A binder for this site on a Streptomyces helix-turn-helix transcriptional regulator had to meet two kinds of chemistry. The target's extended N-terminal segment offered exposed backbone, with arginines alternating with aliphatic side chains, while a nearby helix mixed aromatic rings with amides and carboxylates.

The target sequence was: MRNLRVRLPQQDDADPEREMSYDIAQQVFEERTALGLTQGELAERSGTKQPAISGIESAKKLPTLGLLLRIAAALDRRLVIRFEKIKDSE

The starting binder, an 88-residue minibinder, was: MKLEEVVALLKERFKDISAAIPSNDDVYIAFLKINGRSLYIVNDKKNTDLFGMKPWGALEKSDLQTIIDAVAEVAPNGELIIGPPSNQ

Folding the sequences together gives this model.
Amino acid sequence: MRNLRVRLPQQDDADPEREMSYDIAQQVFEERTALGLTQGELAERSGTKQPAISGIESAKKLPTLGLLLRIAAALDRRLVIRFEKIKDSE
Amino acid sequence: MKLEEVVALLKERFKDISAAIPSNDDVYIAFLKINGRSLYIVNDKKNTDLFGMKPWGALEKSDLQTIIDAVAEVAPNGELIIGPPSNQ
Repeated sequence: MRNLRVRLPQQDDADPEREMSYDIAQQVFEERTALGLTQGELAERSGTKQPAISGIESAKKLPTLGLLLRIAAALDRRLVIRFEKIKDSE
Repeated sequence: MKLEEVVALLKERFKDISAAIPSNDDVYIAFLKINGRSLYIVNDKKNTDLFGMKPWGALEKSDLQTIIDAVAEVAPNGELIIGPPSNQ
């Protein structure tokens, strides 16, 4: 009999840096492949090297904001950053 | 690897699916697009019964249940942490 526990994240599950790296990695991968670009081609357009793109897309490390801005421009995208309020307890 | 088993099941059960599994030293991660909706699934390398997923936008309930069932088949005594949608 299957007993898989399904739950929402709790406070101690939070790892916002890793979660952000997954979100960025997926978006860069999807945008790059939609354009038919290789990682090396995206690296050239972004003024960086292919290992940097590979590391971002495999969620190994967060890019600097400066690099992320160049990647967004190379993907013909505008980077939007917002601070949103965490849900009030009352 | 349990994550590859989950992805294989999902490819059998969804007609409109694409998947990529990049190499990562700390976790197994799969980037998925299912019926036009992006999500990722992670599987802990040290505790392979521990999964997490985060949908980009609202999944249909039947699609979510299909994913839960696939994880349950691969890890019947495991745990799946589902994060909220990334927008709003």

All structures and binding outcomes were computed from modelled interfaces, and none was measured. Each design changed the best binder so far, called the reference, and changes were carried forward only where stated.

## Design 1: positions 20, 32 and 78

Alanine 20 was changed to valine, leucine 32 to threonine and glycine 78 to leucine. Ala20 had touched target Phe29, while the backbones of Leu32 and Gly78 had hydrogen-bonded to target Gln26 and Arg5, respectively. In simulations of the complex, the variant was predicted to bind far less favorably than the reference. No reliable pose emerged. The loop may have needed glycine's flexibility, but no change was isolated.

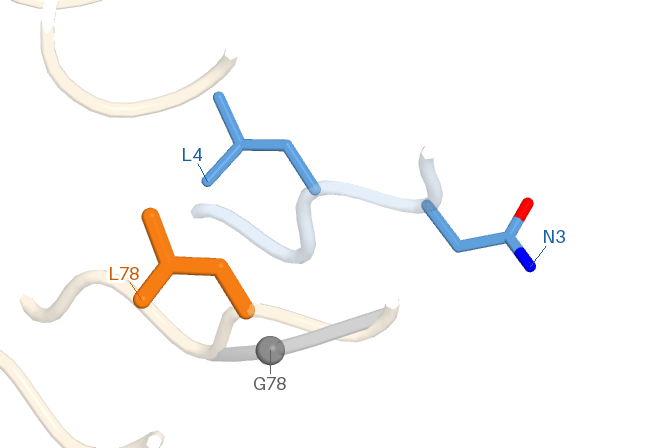
Glycine 78 to leucine near target Asn3 and Leu4, with the old residue gray, the new one orange and the target's residues blue. Each close-up shows one of several predicted models, with close polar atoms joined by dashes; a bond that most other predictions lack is treated as absent in the text.

## Design 2: positions 18, 38 and 56

This design changed serine 18 to threonine, serine 38 to asparagine and tryptophan 56 to arginine. Ser18 had no steady partner, Ser38 had hydrogen-bonded to target Glu30, and Trp56 had lain against target Asp23 and Gln27 while bonding to Gln26. Predicted affinity went down. Asn38 touched target Gln26 instead, and Arg56 kept only Gln27, so either loss could have contributed.

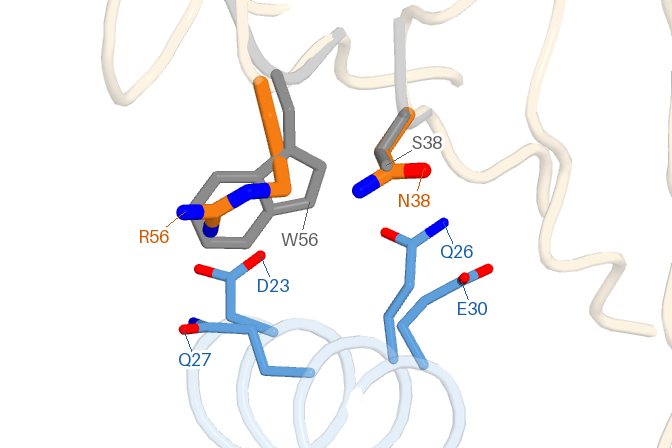
Tryptophan 56 to arginine and serine 38 to asparagine, with target Asp23, Gln26, Gln27 and Glu30.

## Design 3: position 81

Isoleucine 81, which rested on target Arg7 and Pro9, was changed to leucine. Once this change was introduced, predicted binding became weaker. Leu81 kept target Arg7 but exchanged Pro9 for Asp13, and binder Asp26 gained a salt bridge to target Arg18. Since the two side chains are isomers, shape probably mattered here.

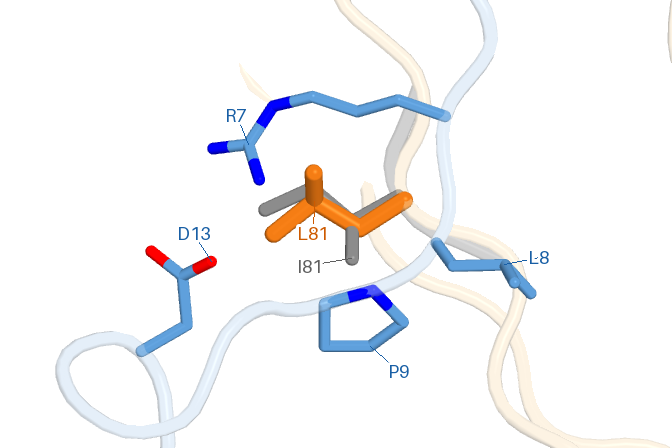
Isoleucine 81 to leucine, with target Arg7, Leu8, Pro9 and Asp13.

## Design 4: positions 27, 54 and 80

Valine 27 was changed to leucine, lysine 54 to threonine and leucine 80 to tyrosine. Val27 had touched target Tyr22, Lys54 had formed a salt bridge with target Asp23, and Leu80 had met target Leu4 while pairing with the backbone of Arg5 and Arg7. The predictions suggested that this binder might well bind far less avidly. It could not be placed confidently, perhaps because tyrosine crowded the paired strands.

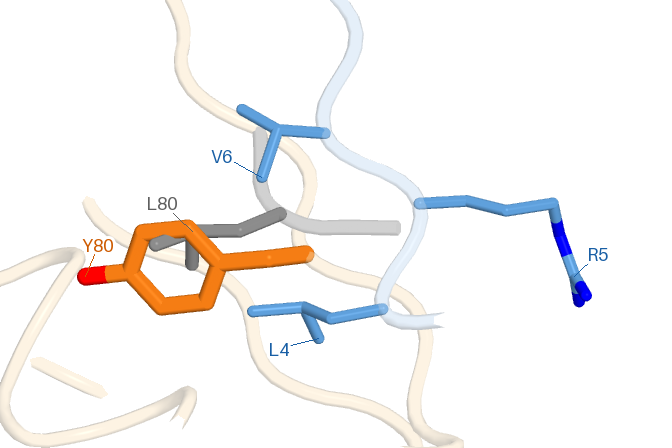
Leucine 80 to tyrosine, with target Leu4, Arg5 and Val6.

## Design 5: positions 31, 40 and 79

The changes were phenylalanine 31 to leucine, tyrosine 40 to phenylalanine and glutamate 79 to phenylalanine. Phe31 had covered target Ala25 and Gln26, Tyr40 had touched target Tyr22, and Glu79 had formed salt bridges with target Arg5 and Arg7. In predicted binding, the variant ranked far below the reference. Its pose was uncertain. Removing the carboxylate between two arginines was one plausible cause.

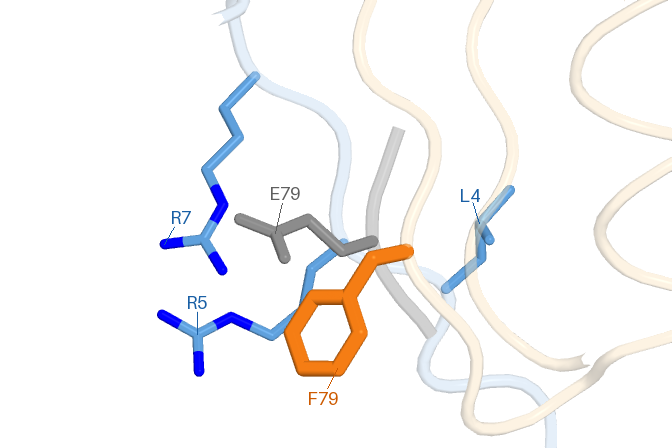
Glutamate 79 to phenylalanine, with target Leu4, Arg5 and Arg7.

## Design 6: position 42

Valine 42, one of several binder residues around target Tyr22, was changed to tryptophan. The change seemed to hurt modelled binding. Trp42 still met that ring, and binder Tyr40 gained a hydrogen bond to target Asp23, but binder Asn24 lost its bond to the backbone of target Ala59. The bulky indole may have shifted the fit.

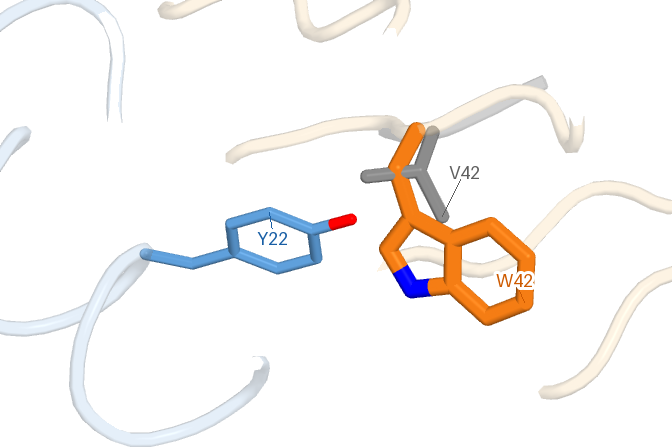
Valine 42 to tryptophan, with target Tyr22.

## Design 7: positions 22, 40 and 79

Proline 22 was changed to aspartate, tyrosine 40 to leucine and glutamate 79 to glutamine. Their target partners had been Ser58, Tyr22 and the pair Arg5 and Arg7, respectively. Simulations predicted that the variant would bind far less favorably than the reference. No dependable complex formed. Position 79 had again lost its charge, although the accompanying changes could equally have been responsible.

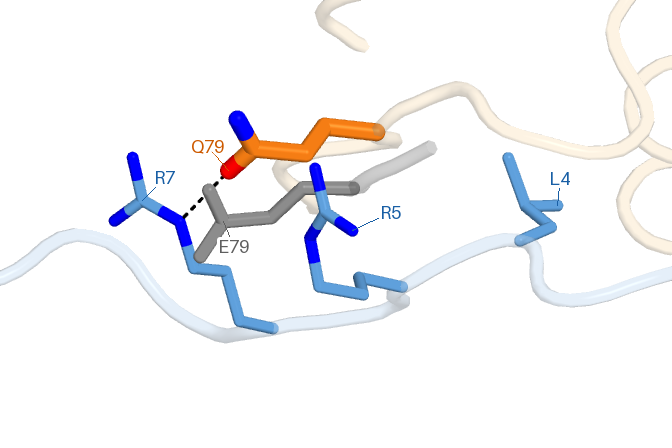
Glutamate 79 to glutamine, with target Leu4, Arg5 and Arg7.

## Design 8: positions 38, 80 and 82

This design changed serine 38 to tyrosine, leucine 80 to glutamine and isoleucine 82 to tryptophan. Ser38 had bonded to target Glu30, while Leu80 and Ile82 had paired with the target backbone and covered its Leu4 and Val6. Computed affinity fell sharply, and the pose was unresolved. An amide and a large ring probably suited that aliphatic surface poorly.

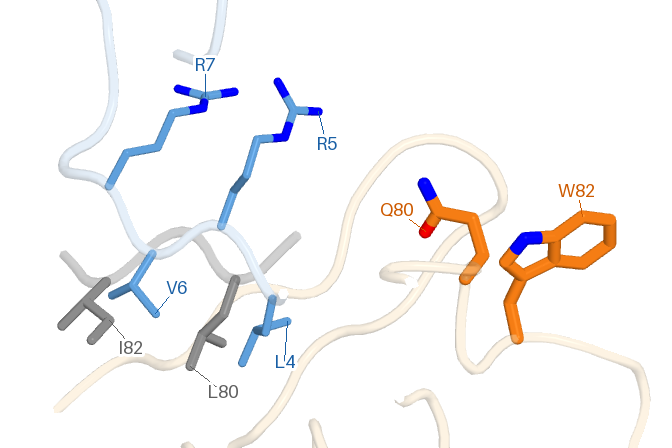
Leucine 80 to glutamine and isoleucine 82 to tryptophan, laid onto the reference pose beside target Leu4, Arg5, Val6 and Arg7.

## Design 9: position 54

Lysine 54, the salt-bridge partner of target Asp23, was changed to leucine. With leucine introduced, the design became a weaker predicted binder. Leu54 found no steady partner, and binder Ile68 lost contact with target Val6. Removing positive charge near the acidic helix was a likely cause.

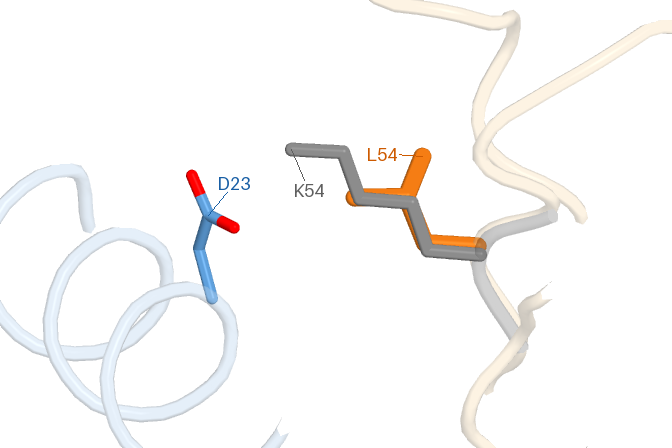
Lysine 54 to leucine, with target Asp23.

## Design 10: position 73

Glutamate 73, which formed a salt bridge with target Arg2, was changed to valine. By prediction, this binder might well bind much as before. Val73 made no lasting contact, suggesting that the ion pair had added little, as is common for charges exposed to water.

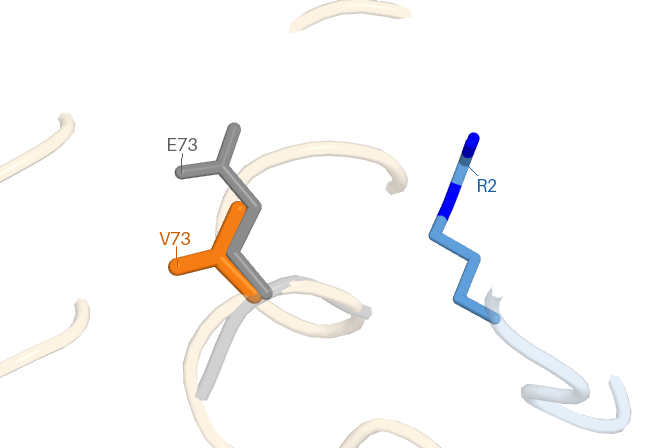
Glutamate 73 to valine, with target Arg2.

## Design 11: position 56

Tryptophan 56 was changed to arginine alone, removing the ring that had contacted target Asp23, Gln26 and Gln27. The variant ranked above the reference in predicted binding and replaced it. Arg56 touched only target Gln27, and binder Lys54 lost its salt bridge, so the contacts did not explain the gain. Extra positive charge near the acidic helix may have helped. The loss in design 2 now pointed to its other changes, most plausibly at position 38.

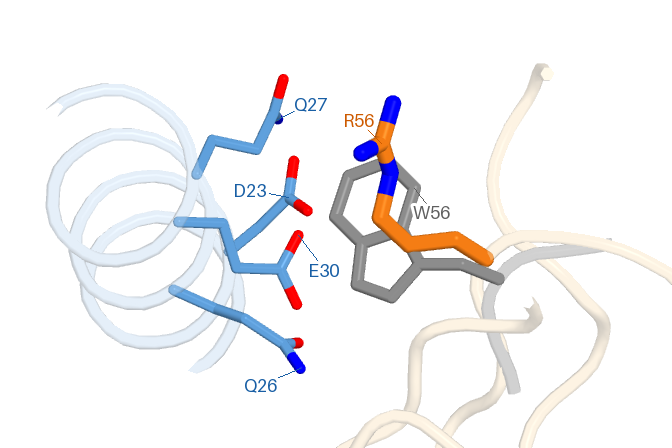
Tryptophan 56 to arginine, with target Asp23, Gln26, Gln27 and Glu30.

## Design 12: position 81

Isoleucine 81, still against target Arg7 and Pro9, was changed to serine. This appeared to impair predicted binding. Ser81 retained only target Arg7, while binder Ile68 and Pro84 lost target Val6 and Pro9, respectively. Neither leucine nor serine held the proline, suggesting that isoleucine's shape suited it.

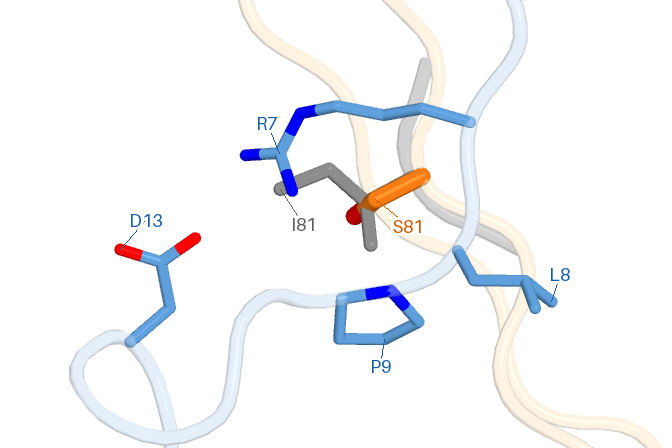
Isoleucine 81 to serine, with target Arg7, Leu8, Pro9 and Asp13.

## Design 13: positions 22, 28 and 85

Proline 22 was changed to lysine, tyrosine 28 to glycine and proline 85 to alanine. Only Pro22 had a steady target partner, Ser58. In simulations, the variant was predicted to bind about as favorably as the reference. Lys22 added target Phe29 and a salt bridge to Glu57, but approached the like charge of Arg32. That repulsion may have offset the gains, as may the contacts lost by binder Leu32 and Pro84.

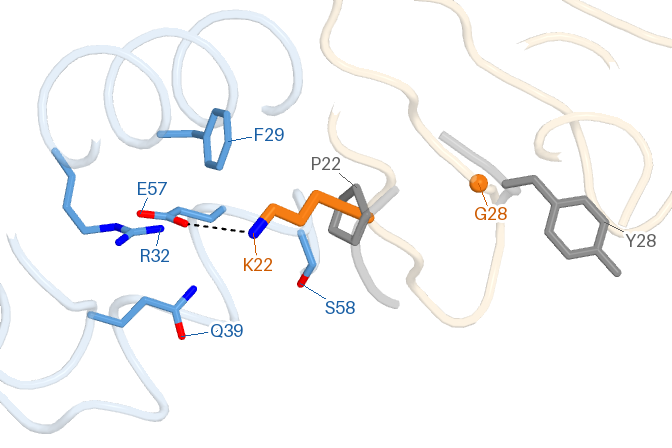
Proline 22 to lysine and tyrosine 28 to glycine, with target Phe29, Arg32, Glu57 and Ser58.

## Design 14: positions 40, 52 and 77

The changes were tyrosine 40 to arginine, glycine 52 to lysine and asparagine 77 to aspartate. Tyr40 had rested on target Tyr22, Gly52 had no steady partner, and Asn77 had grazed target Asn3. Predicted affinity stayed roughly level. Arg40 kept target Tyr22 and formed salt bridges with Glu19 and Asp23, while Lys52 and Asp77 only brushed the target. Binder Leu32 lost its backbone hydrogen bond, possibly cancelling some benefit.

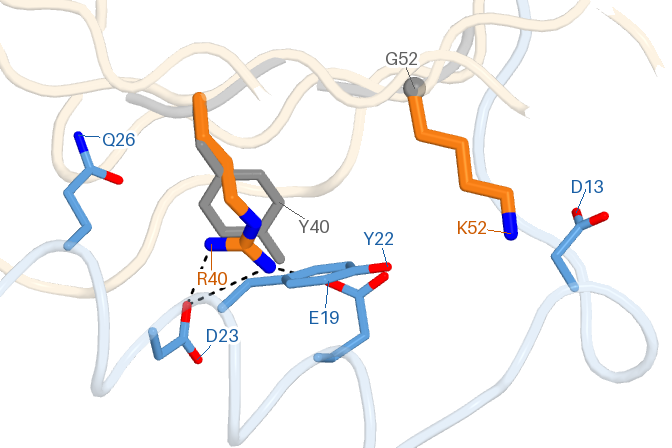
Tyrosine 40 to arginine and glycine 52 to lysine, with target Asp13, Glu19, Tyr22 and Asp23.

## Design 15: positions 23, 29 and 38

Serine 23 was changed to tyrosine, isoleucine 29 to threonine and serine 38 to tryptophan. Ser23 had skimmed target Ser58 and Lys60, Ile29 had pressed against target Tyr22, and Ser38 had bonded to target Glu30. The predictions indicated that this binder might well bind far less avidly. Trp38 kept the bond and reached target Phe29, but Thr29 scarcely met target Tyr22. Thinner packing around that ring, or bulk at position 38, could have been responsible.

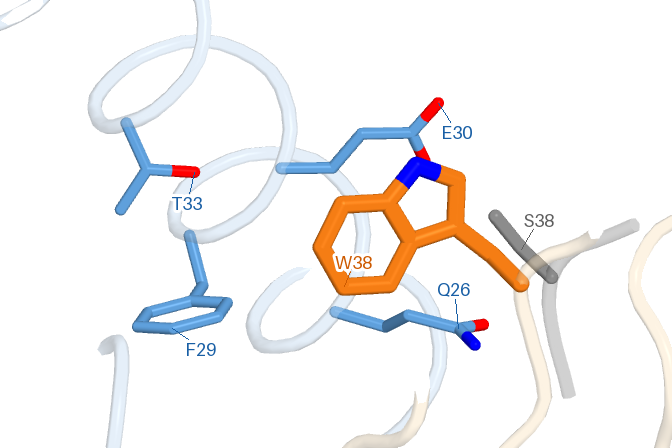
Serine 38 to tryptophan, with target Gln26, Phe29, Glu30 and Thr33.

## Design 16: positions 22, 28 and 40

This design combined proline 22 to lysine, tyrosine 28 to glycine and tyrosine 40 to arginine. Pro22 had touched target Ser58 and Tyr40 target Tyr22, whereas Tyr28 had no steady contact. The variant ranked higher in predicted binding and became the reference. Lys22 again paired with target Glu57. Arg40 bridged target Glu19 and Asp23, lay against Tyr22 and now hydrogen-bonded to Gln26, although binder Leu32 and Arg56 lost contacts. Each change had appeared in a neutral design, so the gain may have required engaging both acidic patches together.

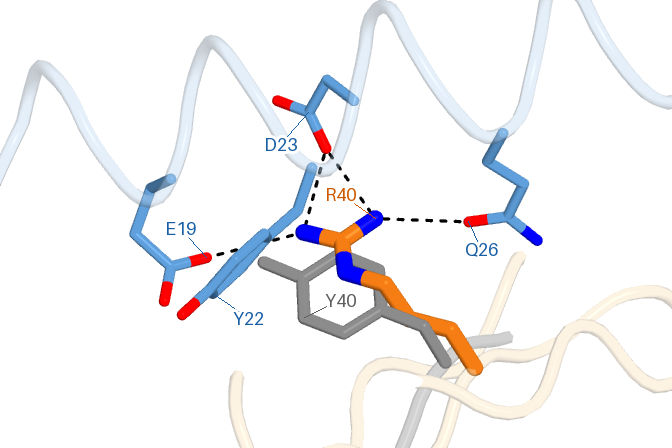
Tyrosine 40 to arginine, with target Glu19, Tyr22, Asp23 and Gln26.

## Design 17: positions 40, 73 and 80

Arginine 40 was changed to phenylalanine, glutamate 73 to glycine and leucine 80 to threonine. Arg40 had held the network just described, Glu73 had touched target Arg2, and Leu80 had covered target Leu4. The changes seemed to hurt computed binding severely, leaving no credible pose. Lost salt bridges, a helix loosened by glycine and reduced aliphatic packing were all possible causes.

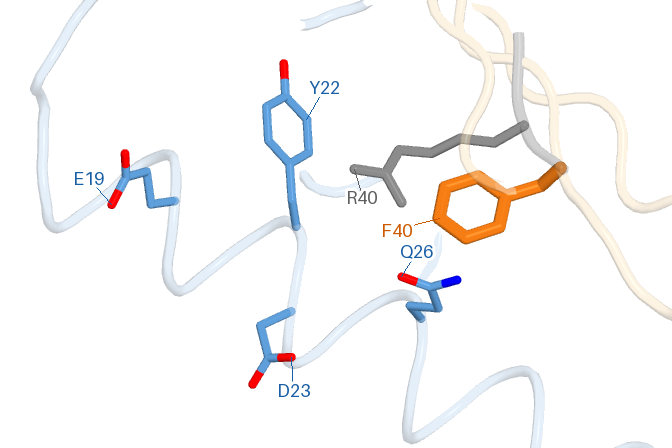
Arginine 40 to phenylalanine, with target Glu19, Tyr22, Asp23 and Gln26.

## Design 18: positions 53, 57 and 77

Methionine 53 was changed to leucine, glycine 57 to glutamate and asparagine 77 to aspartate. Only Asn77 had a steady contact, a hydrogen bond to target Asn3. In simulations, the variant was predicted to bind more favorably than the reference, and all three changes were carried forward. Asp77 kept that bond, and binder Pro76 gained contact with target Arg2. These small differences did not readily explain the improvement.

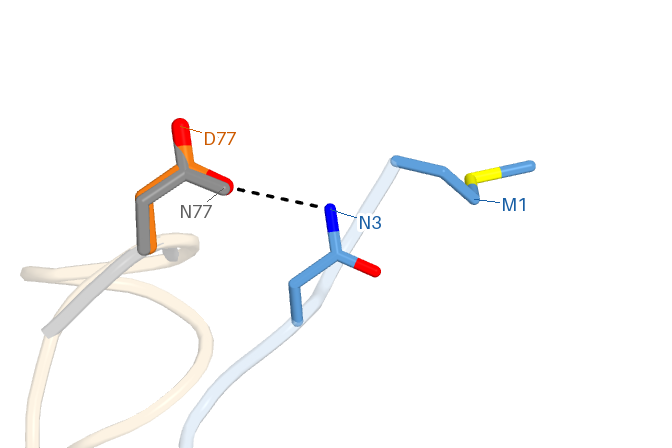
Asparagine 77 to aspartate, with target Met1 and Asn3.

## Design 19: positions 31, 38 and 39

The changes were phenylalanine 31 to asparagine, serine 38 to tyrosine and leucine 39 to serine. Phe31 had covered target Ala25, Gln26 and Phe29, Ser38 had bonded to target Glu30, and the Leu39 backbone had bonded to target Gln26. Predicted affinity dropped steeply, and the binder could not be positioned reliably. Making two hydrophobic residues polar may have weakened the interface or the binder's own fold.

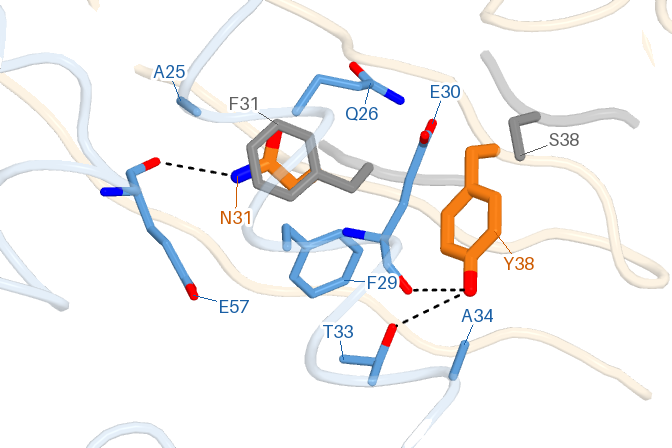
Phenylalanine 31 to asparagine and serine 38 to tyrosine, with target Ala25, Gln26, Phe29 and Glu30.

## The resulting binder

Design 18 was the best overall, with the sequence: MKLEEVVALLKERFKDISAAIKSNDDVGIAFLKINGRSLRIVNDKKNTDLFGLKPREALEKSDLQTIIDAVAEVAPDGELIIGPPSNQ

It differed from the start by Lys22, Gly28, Arg40, Leu53, Arg56, Glu57 and Asp77, and its predicted binding was far better. Its interface was modelled with confidence, with Arg56 now forming a salt bridge to target Glu30.

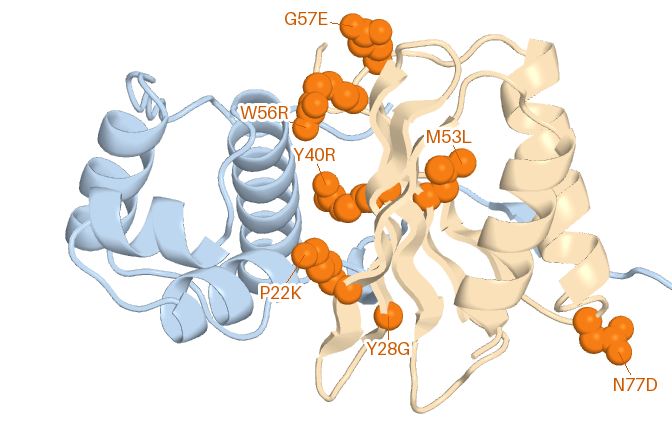
The final complex, with the target pale blue, the binder pale orange and side chains that differ from the start as orange spheres.

Along the target's N-terminal segment, the predictions favored backbone pairing through binder residues 76 to 82. Aliphatic Leu80, Ile81 and Ile82 met target Leu4, Pro9 and Val6, and acidic Glu79 paired with target Arg5 and Arg7. Every design that altered positions 78 to 82 fared worse, although only the preference for isoleucine at 81 was isolated. The salt bridge from binder Glu73 appeared dispensable.

Against the target's helices, the predictions favored compact hydrophobic residues at binder positions 27, 29 and 42 around target Tyr22, with phenylalanine at 31 and a small hydrogen-bonding serine at 38. Around these, they favored long cationic side chains at 22, 40, 54 and 56, near the target's carboxylates. Single changes supported this picture only at 42, 54 and 56, and the rest was inferred from combinations. The changes to avoid, by these predictions, were added bulk beside target Tyr22, polar residues at the hydrophobic contacts, loss of positive charge facing the acidic helix and disturbance of the paired strand.